# Side-chain replacements in a nanobody against a CopG family protein

The target is a ribbon-helix-helix protein of the CopG family from Alphaproteobacteria.

Target sequence: MGIFNQRHKELLPPRTAVEMKIEPGAEALLTQMGRKMHTKARSKILDRAIGHLRETEHISDITPWFSEERFCAQRRTTVRLSPENAAYADTLAAMTGRGRPSLLLDMVYLAASRLGPEDYETMR

Starting nanobody, numbered sequentially: QLQLVESGGGLVQAGGSLRLSCTASGSTYHGGWFRQGPGKEREFVAVINSDGSKTYYADSVKGRFTISRDNAKNTLYLQMNSLKSEDTAVYYCAALPNWYNFNPVWGKGTRVTVSS

Predicted starting complex, target first:
């Protein structure tokens, strides 16, 4: 496993493992978004969706809608996000006084509400 | 289709007060106020949750503005006190139609002008 395997890992894009709350509604939405993005990888689906929102939505326009926890979930899962998108979620959490795991659950529903057919075409 | 109509805008002297209203054609989930000043991007002002128990304000208006709602009348309010020239803007009411949709419906806006 020596030096050769370590070099391959160092060439991969860095990702940040983050915890999120999840429930069956959000799982269904991620699956639906994934079909439109032509991928089944949950982390890629969420990362692409967050990246699009970060680039197309002014943060002051979306932050107020996260001021209250909207969806309740007991289960947690881990997703891997780009550093930029993990930092974006941290910024929203700080601005609203919320924990990141519950905010990421609400972001699945935000993305499902905001992304249209034109947006999905740019993500394939 | 949910529709929102704002009223109560006008001309007011600095230091004065004004109350905006927003009447919805049906029930709403979270509601809010946004504003757009001359030559500026639209900005958040205040949001209120569906039963009115929680509110959130932009730093620039905290302590001067109060959002409230009367769900029996499907109406949101913005009480604006200690007005400043910087508050001059078109004020937009916005509301989410239900608990799972982040696509707000917008009103047409009401103009507020604060003279010195």
């Amino acid at each position: 496993m020596g030096i050769f395997n370590q070099r391959h890992k160092e060439l991969l894009p860095p990702r940040t493992a983050v915890e999120m709350k999840i429930e069956p509604g959000a799982e269904a939405l991620l699956t639906q978004m994934g079909r439109k993005m032509h991928t089944k990888a949950r982390s890629k689906i969420l990362d692409r969706a967050i990246g699009h929102l970060r680039e197309t939505e002014h943060i002051s326009d979306i932050t107020p809608w996260f001021s209250e926890e909207r969806f309740c979930a007991q289960r947690r899962t881990t997703v891997r996000l780009s550093p930029e998108n993990a930092a974006y979620a941290d910024t929203l959490a700080a601005m609203t006084g919320r924990g990141r795991p519950s905010l990421l659950l609400d972001m699945v529903y935000l993305a499902a509400s905001r992304l249209g057919p034109e947006d999905y075409e740019t993500m394939r | 289709q949910l529709q929102l109509v704002e009223s109560g805008g006008g001309l007011v002297q600095a230091g004065g007060s004004l109350r905006l209203s927003c009447t919805a054609s049906g029930s709403t989930y979270h509601g809010g106020w946004f504003r757009q000043g001359p030559g500026k991007e639209r900005e958040f002002v205040a949001v209120i949750n569906s039963d009115g128990s929680k509110t959130y304000y932009a730093d620039s208006v905290k302590g001067r503005f109060t959002i409230s709602r009367d769900n029996a009348k499907n109406t949101l309010y913005l009480q604006m006190n200690s007005l400043k020239s910087e508050d001059t803007a078109v004020y937009y009411c916005a509301a989410l139609p239900n608990w799972y949709n982040f696509n707000p419906v917008w009103g047409k806006g009401t103009r507020v002008t604060v003279s010195s």

Every structure and outcome here reflects a computed view of the interface, and none is a laboratory measurement.

## 1. Positions 31 and 100

Following replacement of glycine 31 with valine and tyrosine 100 with phenylalanine, the binder is predicted to bind more weakly. In the starting design, which remains the reference, Gly31 grazes target Trp65 and Tyr100 rests against target Phe71. The candidate has no reliable pose, so either the added bulk or the missing hydroxyl could be responsible.

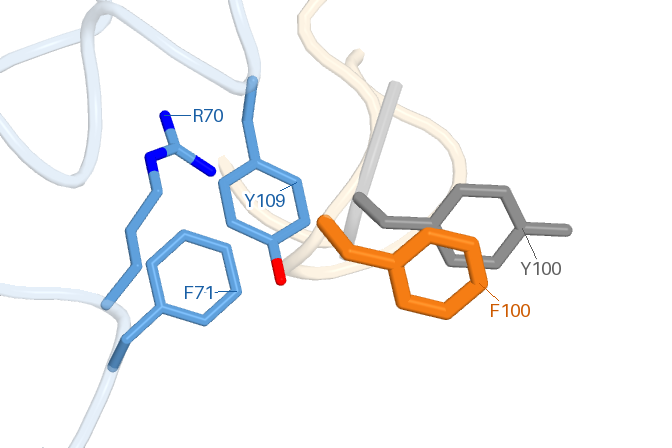
Tyrosine 100 to phenylalanine, with the old side chain gray, the new one orange, and target Arg70, Phe71 and Tyr109 blue. Dashes in these pictures mark polar contacts in a single prediction; the description keeps to bonds found in a majority of the models.

## 2. Positions 30 and 31

For histidine 30 to proline with glycine 31 to methionine, the predicted binding outlook is strongly negative. Both original residues lie by target Trp65, and no dependable complex emerges without them. Both candidates so far enlarge Gly31, which may mean space there is tight.

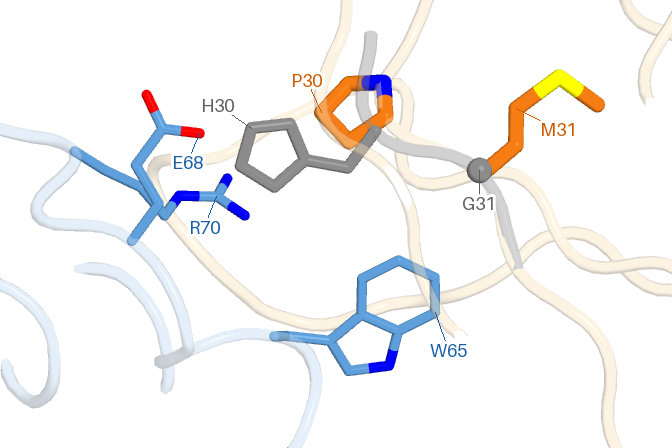
Histidine 30 to proline and glycine 31 to methionine, overlaid on the reference pose near target Trp65, Glu68 and Arg70.

## 3. Positions 30 and 102

The histidine 30 to alanine, phenylalanine 102 to isoleucine variant is expected to bind much less strongly, and its placement is uncertain. In the reference, His30 touches target Trp65, while Phe102 nestles among target Trp65, Phe66, Arg70, Phe71, Tyr109 and Leu110. Removing both rings plausibly leaves this largely hydrophobic surface poorly covered.

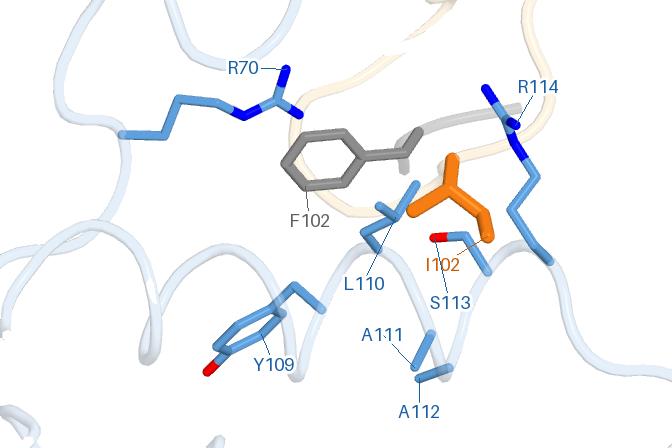
Phenylalanine 102 to isoleucine, overlaid on the reference pose near target Arg70, Tyr109 and Leu110.

## 4. Positions 30 and 96

With histidine 30 to proline and leucine 96 to arginine, computed binding comes out far stronger, and this candidate becomes the reference. Arg96 keeps leucine's contact with target Trp65 and adds a hydrogen bond to its backbone, something a leucine side chain cannot do. Pro30 only skims the tryptophan that histidine rested against.

Elsewhere, binder Ser50 takes over from Asn49 in hydrogen bonding to target Glu68, and binder Lys54 leaves that glutamate. Binder Trp99 replaces Tyr29 in lying against target Arg70. The new hydrogen bonds may explain the gain, though neither replacement is tested alone.

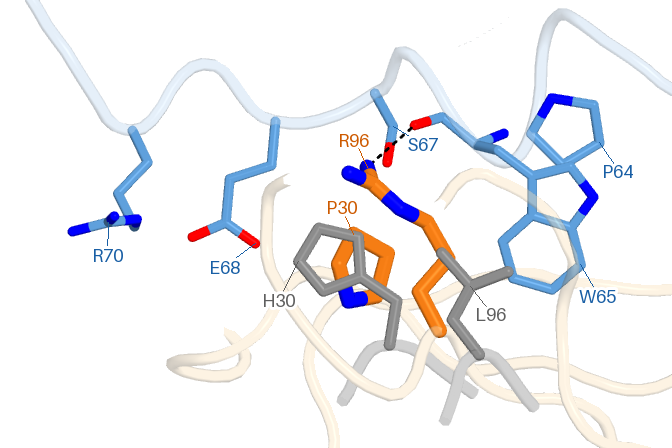
Histidine 30 to proline and leucine 96 to arginine, near target Pro64, Trp65 and Glu68.

## 5. Positions 102 and 103

If phenylalanine 102 to isoleucine and asparagine 103 to glutamine are introduced, the target is predicted to find the binder a far looser partner. The reference's Phe102 fits among target Trp65, Phe66, Asp106, Tyr109 and Leu110, and its Asn103 hydrogen bonds to the backbone of target Ser113. No convincing pose remains, perhaps because this loop needs both the ring and the shorter amide.

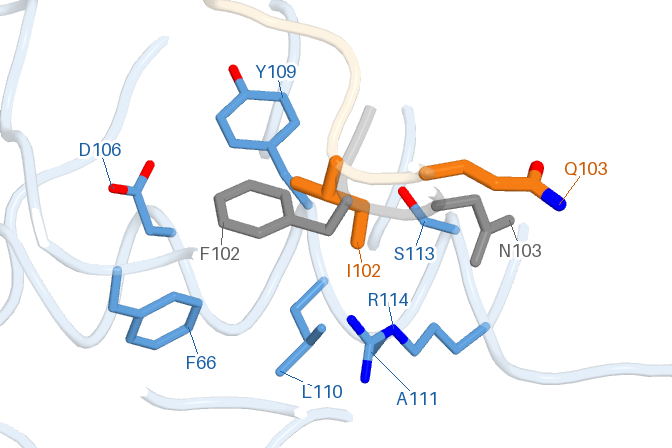
Phenylalanine 102 to isoleucine and asparagine 103 to glutamine, overlaid on the reference pose near target Tyr109, Leu110 and Ser113.

## 6. Positions 32 and 47

Following glycine 32 to arginine and valine 47 to asparagine, modelled binding is much weaker, with no settled arrangement. Binder Gly32 has no steady target contact, while Val47 leans on target Pro64. Asparagine may suit that nonpolar ring poorly, and arginine could crowd the nanobody's own structure.

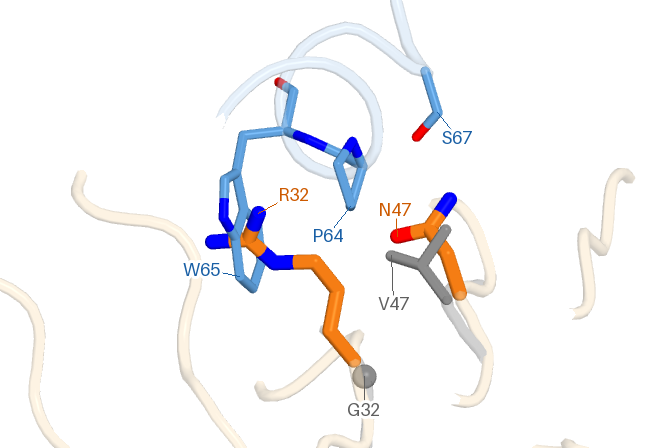
Glycine 32 to arginine and valine 47 to asparagine, overlaid on the reference pose near target Pro64, Trp65 and Ser67.

## 7. Positions 99 and 104

For tryptophan 99 to glutamate with proline 104 to leucine, the computed outlook is sharply negative. The reference's Trp99 lies against target Glu68 and Arg70, and its Pro104 against target Trp65. The new contacts are unresolved, but glutamate could repel Glu68 and leucine may be too large.

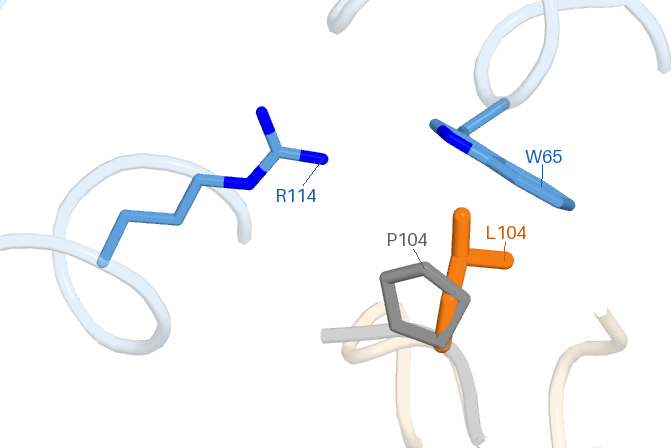
Proline 104 to leucine, overlaid on the reference pose near target Trp65 and Arg114.

## 8. Positions 32 and 100

The glycine 32 to threonine, tyrosine 100 to lysine variant is predicted to bind far less strongly and cannot be placed reliably. In the current reference, Tyr100 meets target Tyr109, an aromatic pairing that lysine cannot reproduce. Binder Gly32 has no stable contact to lose, so any effect there may be indirect.

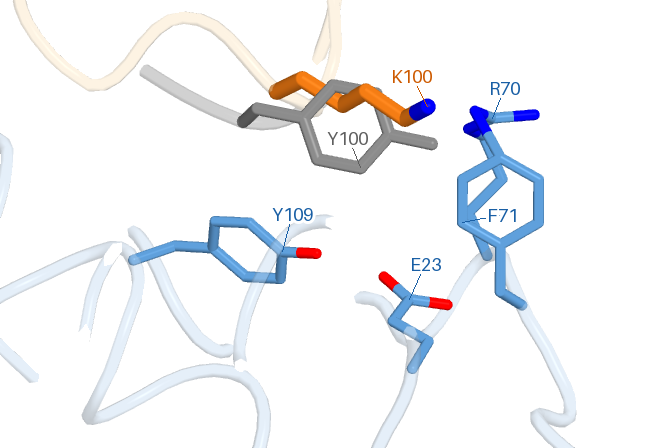
Tyrosine 100 to lysine, overlaid on the reference pose near target Glu23, Phe71 and Tyr109.

## 9. Positions 49 and 96

With asparagine 49 to aspartate and arginine 96 to tyrosine, predicted binding comes out far weaker than for the reference. Binder Asn49 touches target Glu68, so aspartate would bring like charges together. Tyrosine probably also forfeits arginine's bond to the backbone of target Trp65, although no trustworthy pose confirms either idea.

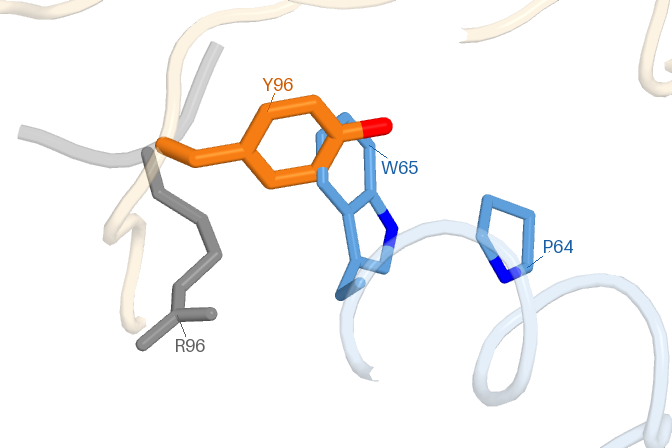
Arginine 96 to tyrosine, overlaid on the reference pose near target Pro64 and Trp65.

## 10. Positions 99 and 101

If tryptophan 99 to asparagine and asparagine 101 to histidine are built in, the binder is expected to be a much looser partner, with uncertain geometry. Binder Asn101 only brushes target Ser113, whereas Trp99 covers target Glu68 and Arg70. Losing the broad indole ring is the likelier cause, though it is not isolated.

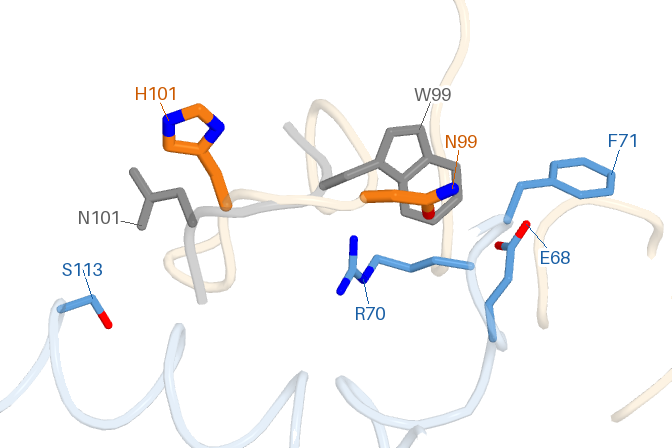
Tryptophan 99 to asparagine and asparagine 101 to histidine, near target Glu68, Arg70 and Ser113.

## 11. Positions 99 and 100

Following tryptophan 99 to glutamate and tyrosine 100 to arginine, predicted binding falls steeply and no clear pose is found. The original rings contact target Glu68, Arg70 and Tyr109. Flexible, charged side chains seem poor substitutes for those flat surfaces.

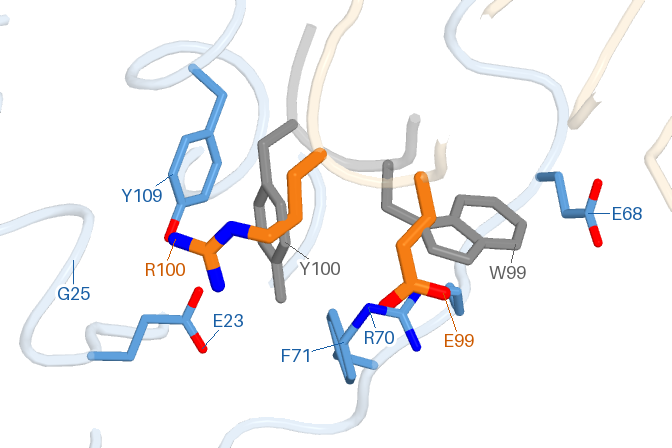
Tryptophan 99 to glutamate and tyrosine 100 to arginine, overlaid on the reference pose near target Glu68, Arg70 and Tyr109.

## 12. Positions 50 and 96

For serine 50 to phenylalanine with arginine 96 to threonine, the modelled outlook is very unfavorable, and the complex is poorly defined. The reference's Ser50 holds target Glu68 through both backbone and side-chain hydrogen bonds. Phenylalanine lacks the hydroxyl, and threonine is probably too short to reach the backbone of target Trp65 as arginine does.

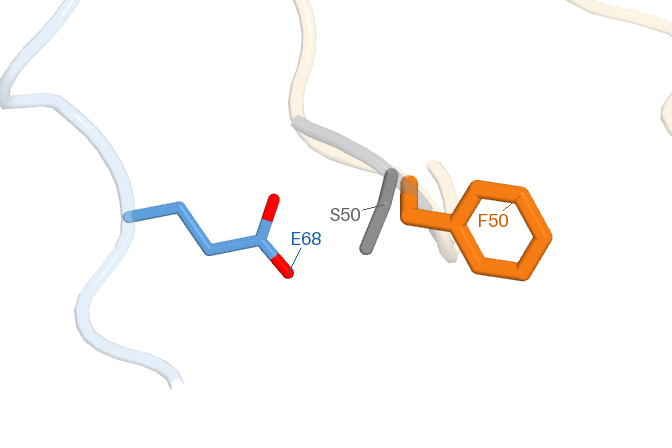
Serine 50 to phenylalanine, overlaid on the reference pose near target Glu68.

## 13. Positions 56 and 100

The tyrosine 56 to asparagine, tyrosine 100 to glutamine variant is computed to bind much less strongly. Binder Tyr56 rests on target Ser67, which the shorter Asn56 hardly reaches. Gln100 still contacts target Tyr109, but may offer it a poorer surface than an aromatic ring does.

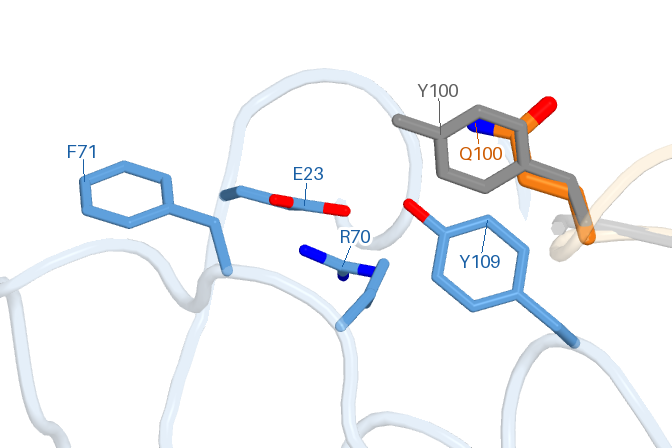
Tyrosine 100 to glutamine, near target Arg70, Phe71 and Tyr109.

## 14. Positions 51 and 56

With aspartate 51 to alanine and tyrosine 56 to alanine, expected binding comes out far weaker, without a credible pose. Binder Asp51 makes only glancing contact with target Glu68. As in the previous candidate, the ring against target Ser67 is gone, which suggests that binder Tyr56 matters.

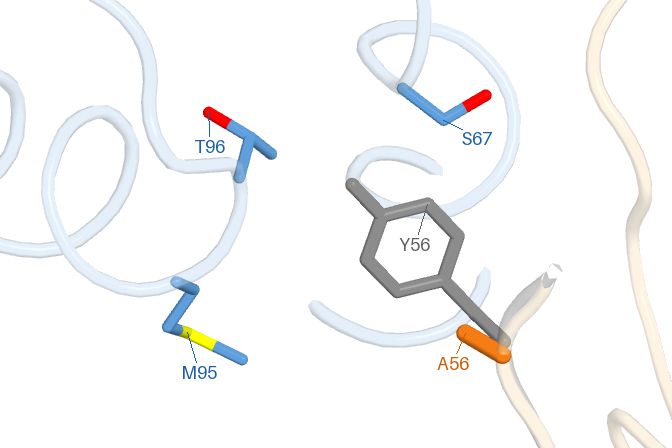
Tyrosine 56 to alanine, overlaid on the reference pose near target Ser67, Met95 and Thr96.

## 15. Positions 51 and 102

If aspartate 51 to asparagine and phenylalanine 102 to leucine are introduced, the prediction is a far looser partner with no firm placement. The first replacement removes a charge near target Glu68 and looks mild. Leucine stays hydrophobic, so the site between target Trp65 and Leu110 may need phenylalanine's size and flat shape.

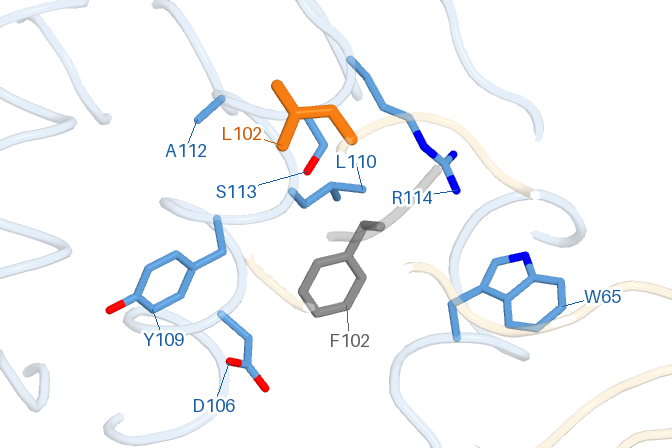
Phenylalanine 102 to leucine, overlaid on the reference pose near target Trp65, Tyr109 and Leu110.

## 16. Positions 30 and 104

Following proline 30 to methionine and proline 104 to alanine, the binder is predicted to bind more strongly and becomes the reference, with Arg96 retained. Met30 settles against target Trp65, which Pro30 only grazed, and Ala104 preserves proline's contact with the same residue. Methionine's long, flexible side chain may cover the indole better, but either replacement could contribute.

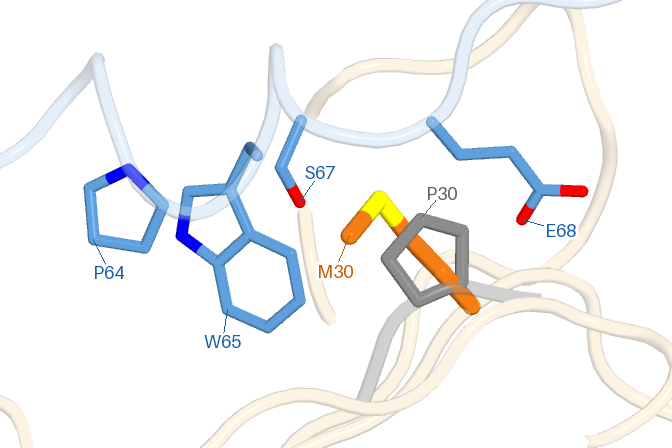
Proline 30 to methionine, near target Pro64, Trp65, Ser67 and Glu68.

## 17. Positions 49 and 94

For asparagine 49 to tyrosine with alanine 94 to leucine, the predicted outlook is heavily negative. Binder Asn49 already touches target Glu68, and Ala94 touches target Trp65. Larger side chains may overfill both spots, though the pose is too uncertain to show it.

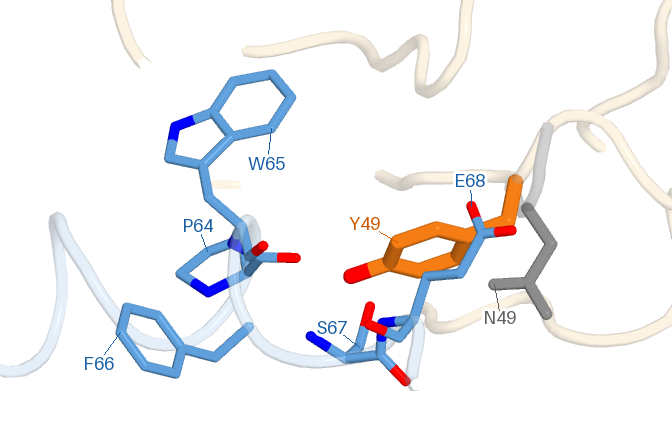
Asparagine 49 to tyrosine, overlaid on the reference pose near target Trp65, Ser67 and Glu68.

## 18. Positions 96 and 102

The arginine 96 to glycine, phenylalanine 102 to isoleucine variant is expected to bind far less strongly and has no dependable pose. Both original side chains contact target Trp65. Removing arginine's hydrogen bond along with the phenyl ring probably strips away much of the interface's core.

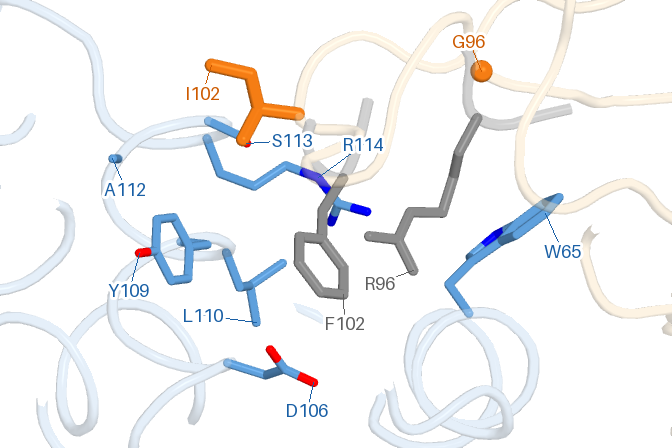
Arginine 96 to glycine and phenylalanine 102 to isoleucine, overlaid on the reference pose near target Trp65, Asp106 and Tyr109.

## 19. Positions 32 and 47

With glycine 32 to proline and valine 47 to isoleucine, computed binding comes out much weaker and the placement is unresolved. The contacts do not explain this: the reference's Gly32 has no steady partner, and its Val47 only skims target Pro64 and Ser67. Every candidate replacing Gly32 fares badly, hinting that the fold leaves little room there.

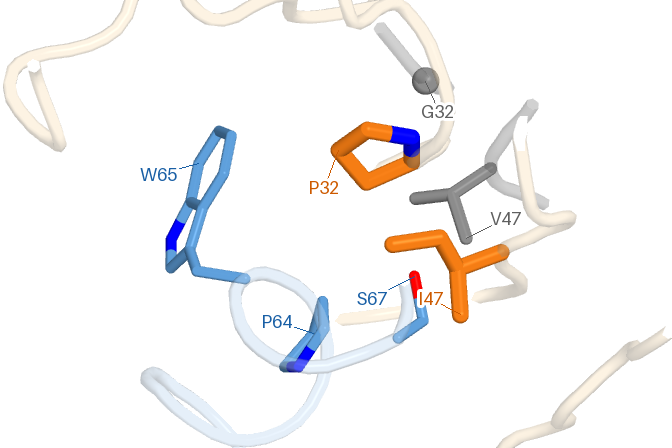
Glycine 32 to proline and valine 47 to isoleucine, near target Pro64, Trp65 and Ser67.

## What the predictions favor

Candidate 16 is the best overall, with far stronger predicted binding than the start. Its net replacements are histidine 30 to methionine, leucine 96 to arginine and proline 104 to alanine.

Final sequence: QLQLVESGGGLVQAGGSLRLSCTASGSTYMGGWFRQGPGKEREFVAVINSDGSKTYYADSVKGRFTISRDNAKNTLYLQMNSLKSEDTAVYYCAARPNWYNFNAVWGKGTRVTVSS

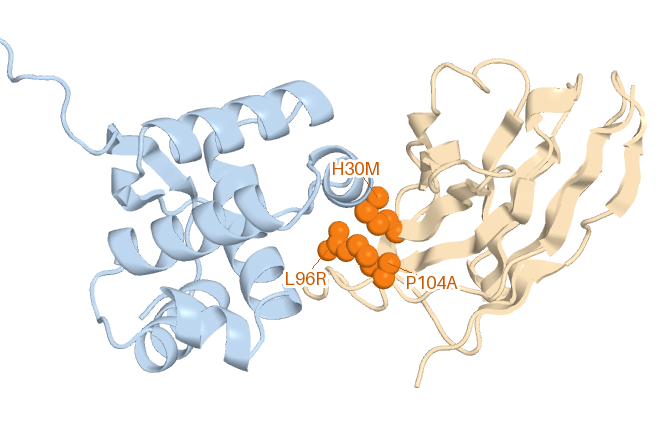
The final complex, with the target pale blue, the binder pale orange and side chains that differ from the start as orange spheres.

The predictions favor surrounding target Trp65 with nonpolar surface, supplied by binder Met30, Phe34 and Phe102 and the small Ala94 and Ala104, while Arg96 reaches its backbone with a hydrogen bond. Binder Phe34 and Phe44 cover the neighboring target Pro64.

Aromatic rings are also favored at binder positions 56, 99 and 100, against target Ser67, Arg70 and Tyr109. Binder Phe102 bridges from target Trp65 to Tyr109 and Leu110, and its backbone joins Asn103 in hydrogen bonding to target Ser113 and Arg114. Beside target Glu68, the preference is for small, neutral polar residues such as binder Asn49 and Ser50.

The predictions disfavor aliphatic substitutes for binder Phe102, loss of the other contacting rings, added negative charge or bulk facing target Glu68, and replacement of binder Gly31 or Gly32. Because every candidate changes two residues, each single-position preference remains an inference.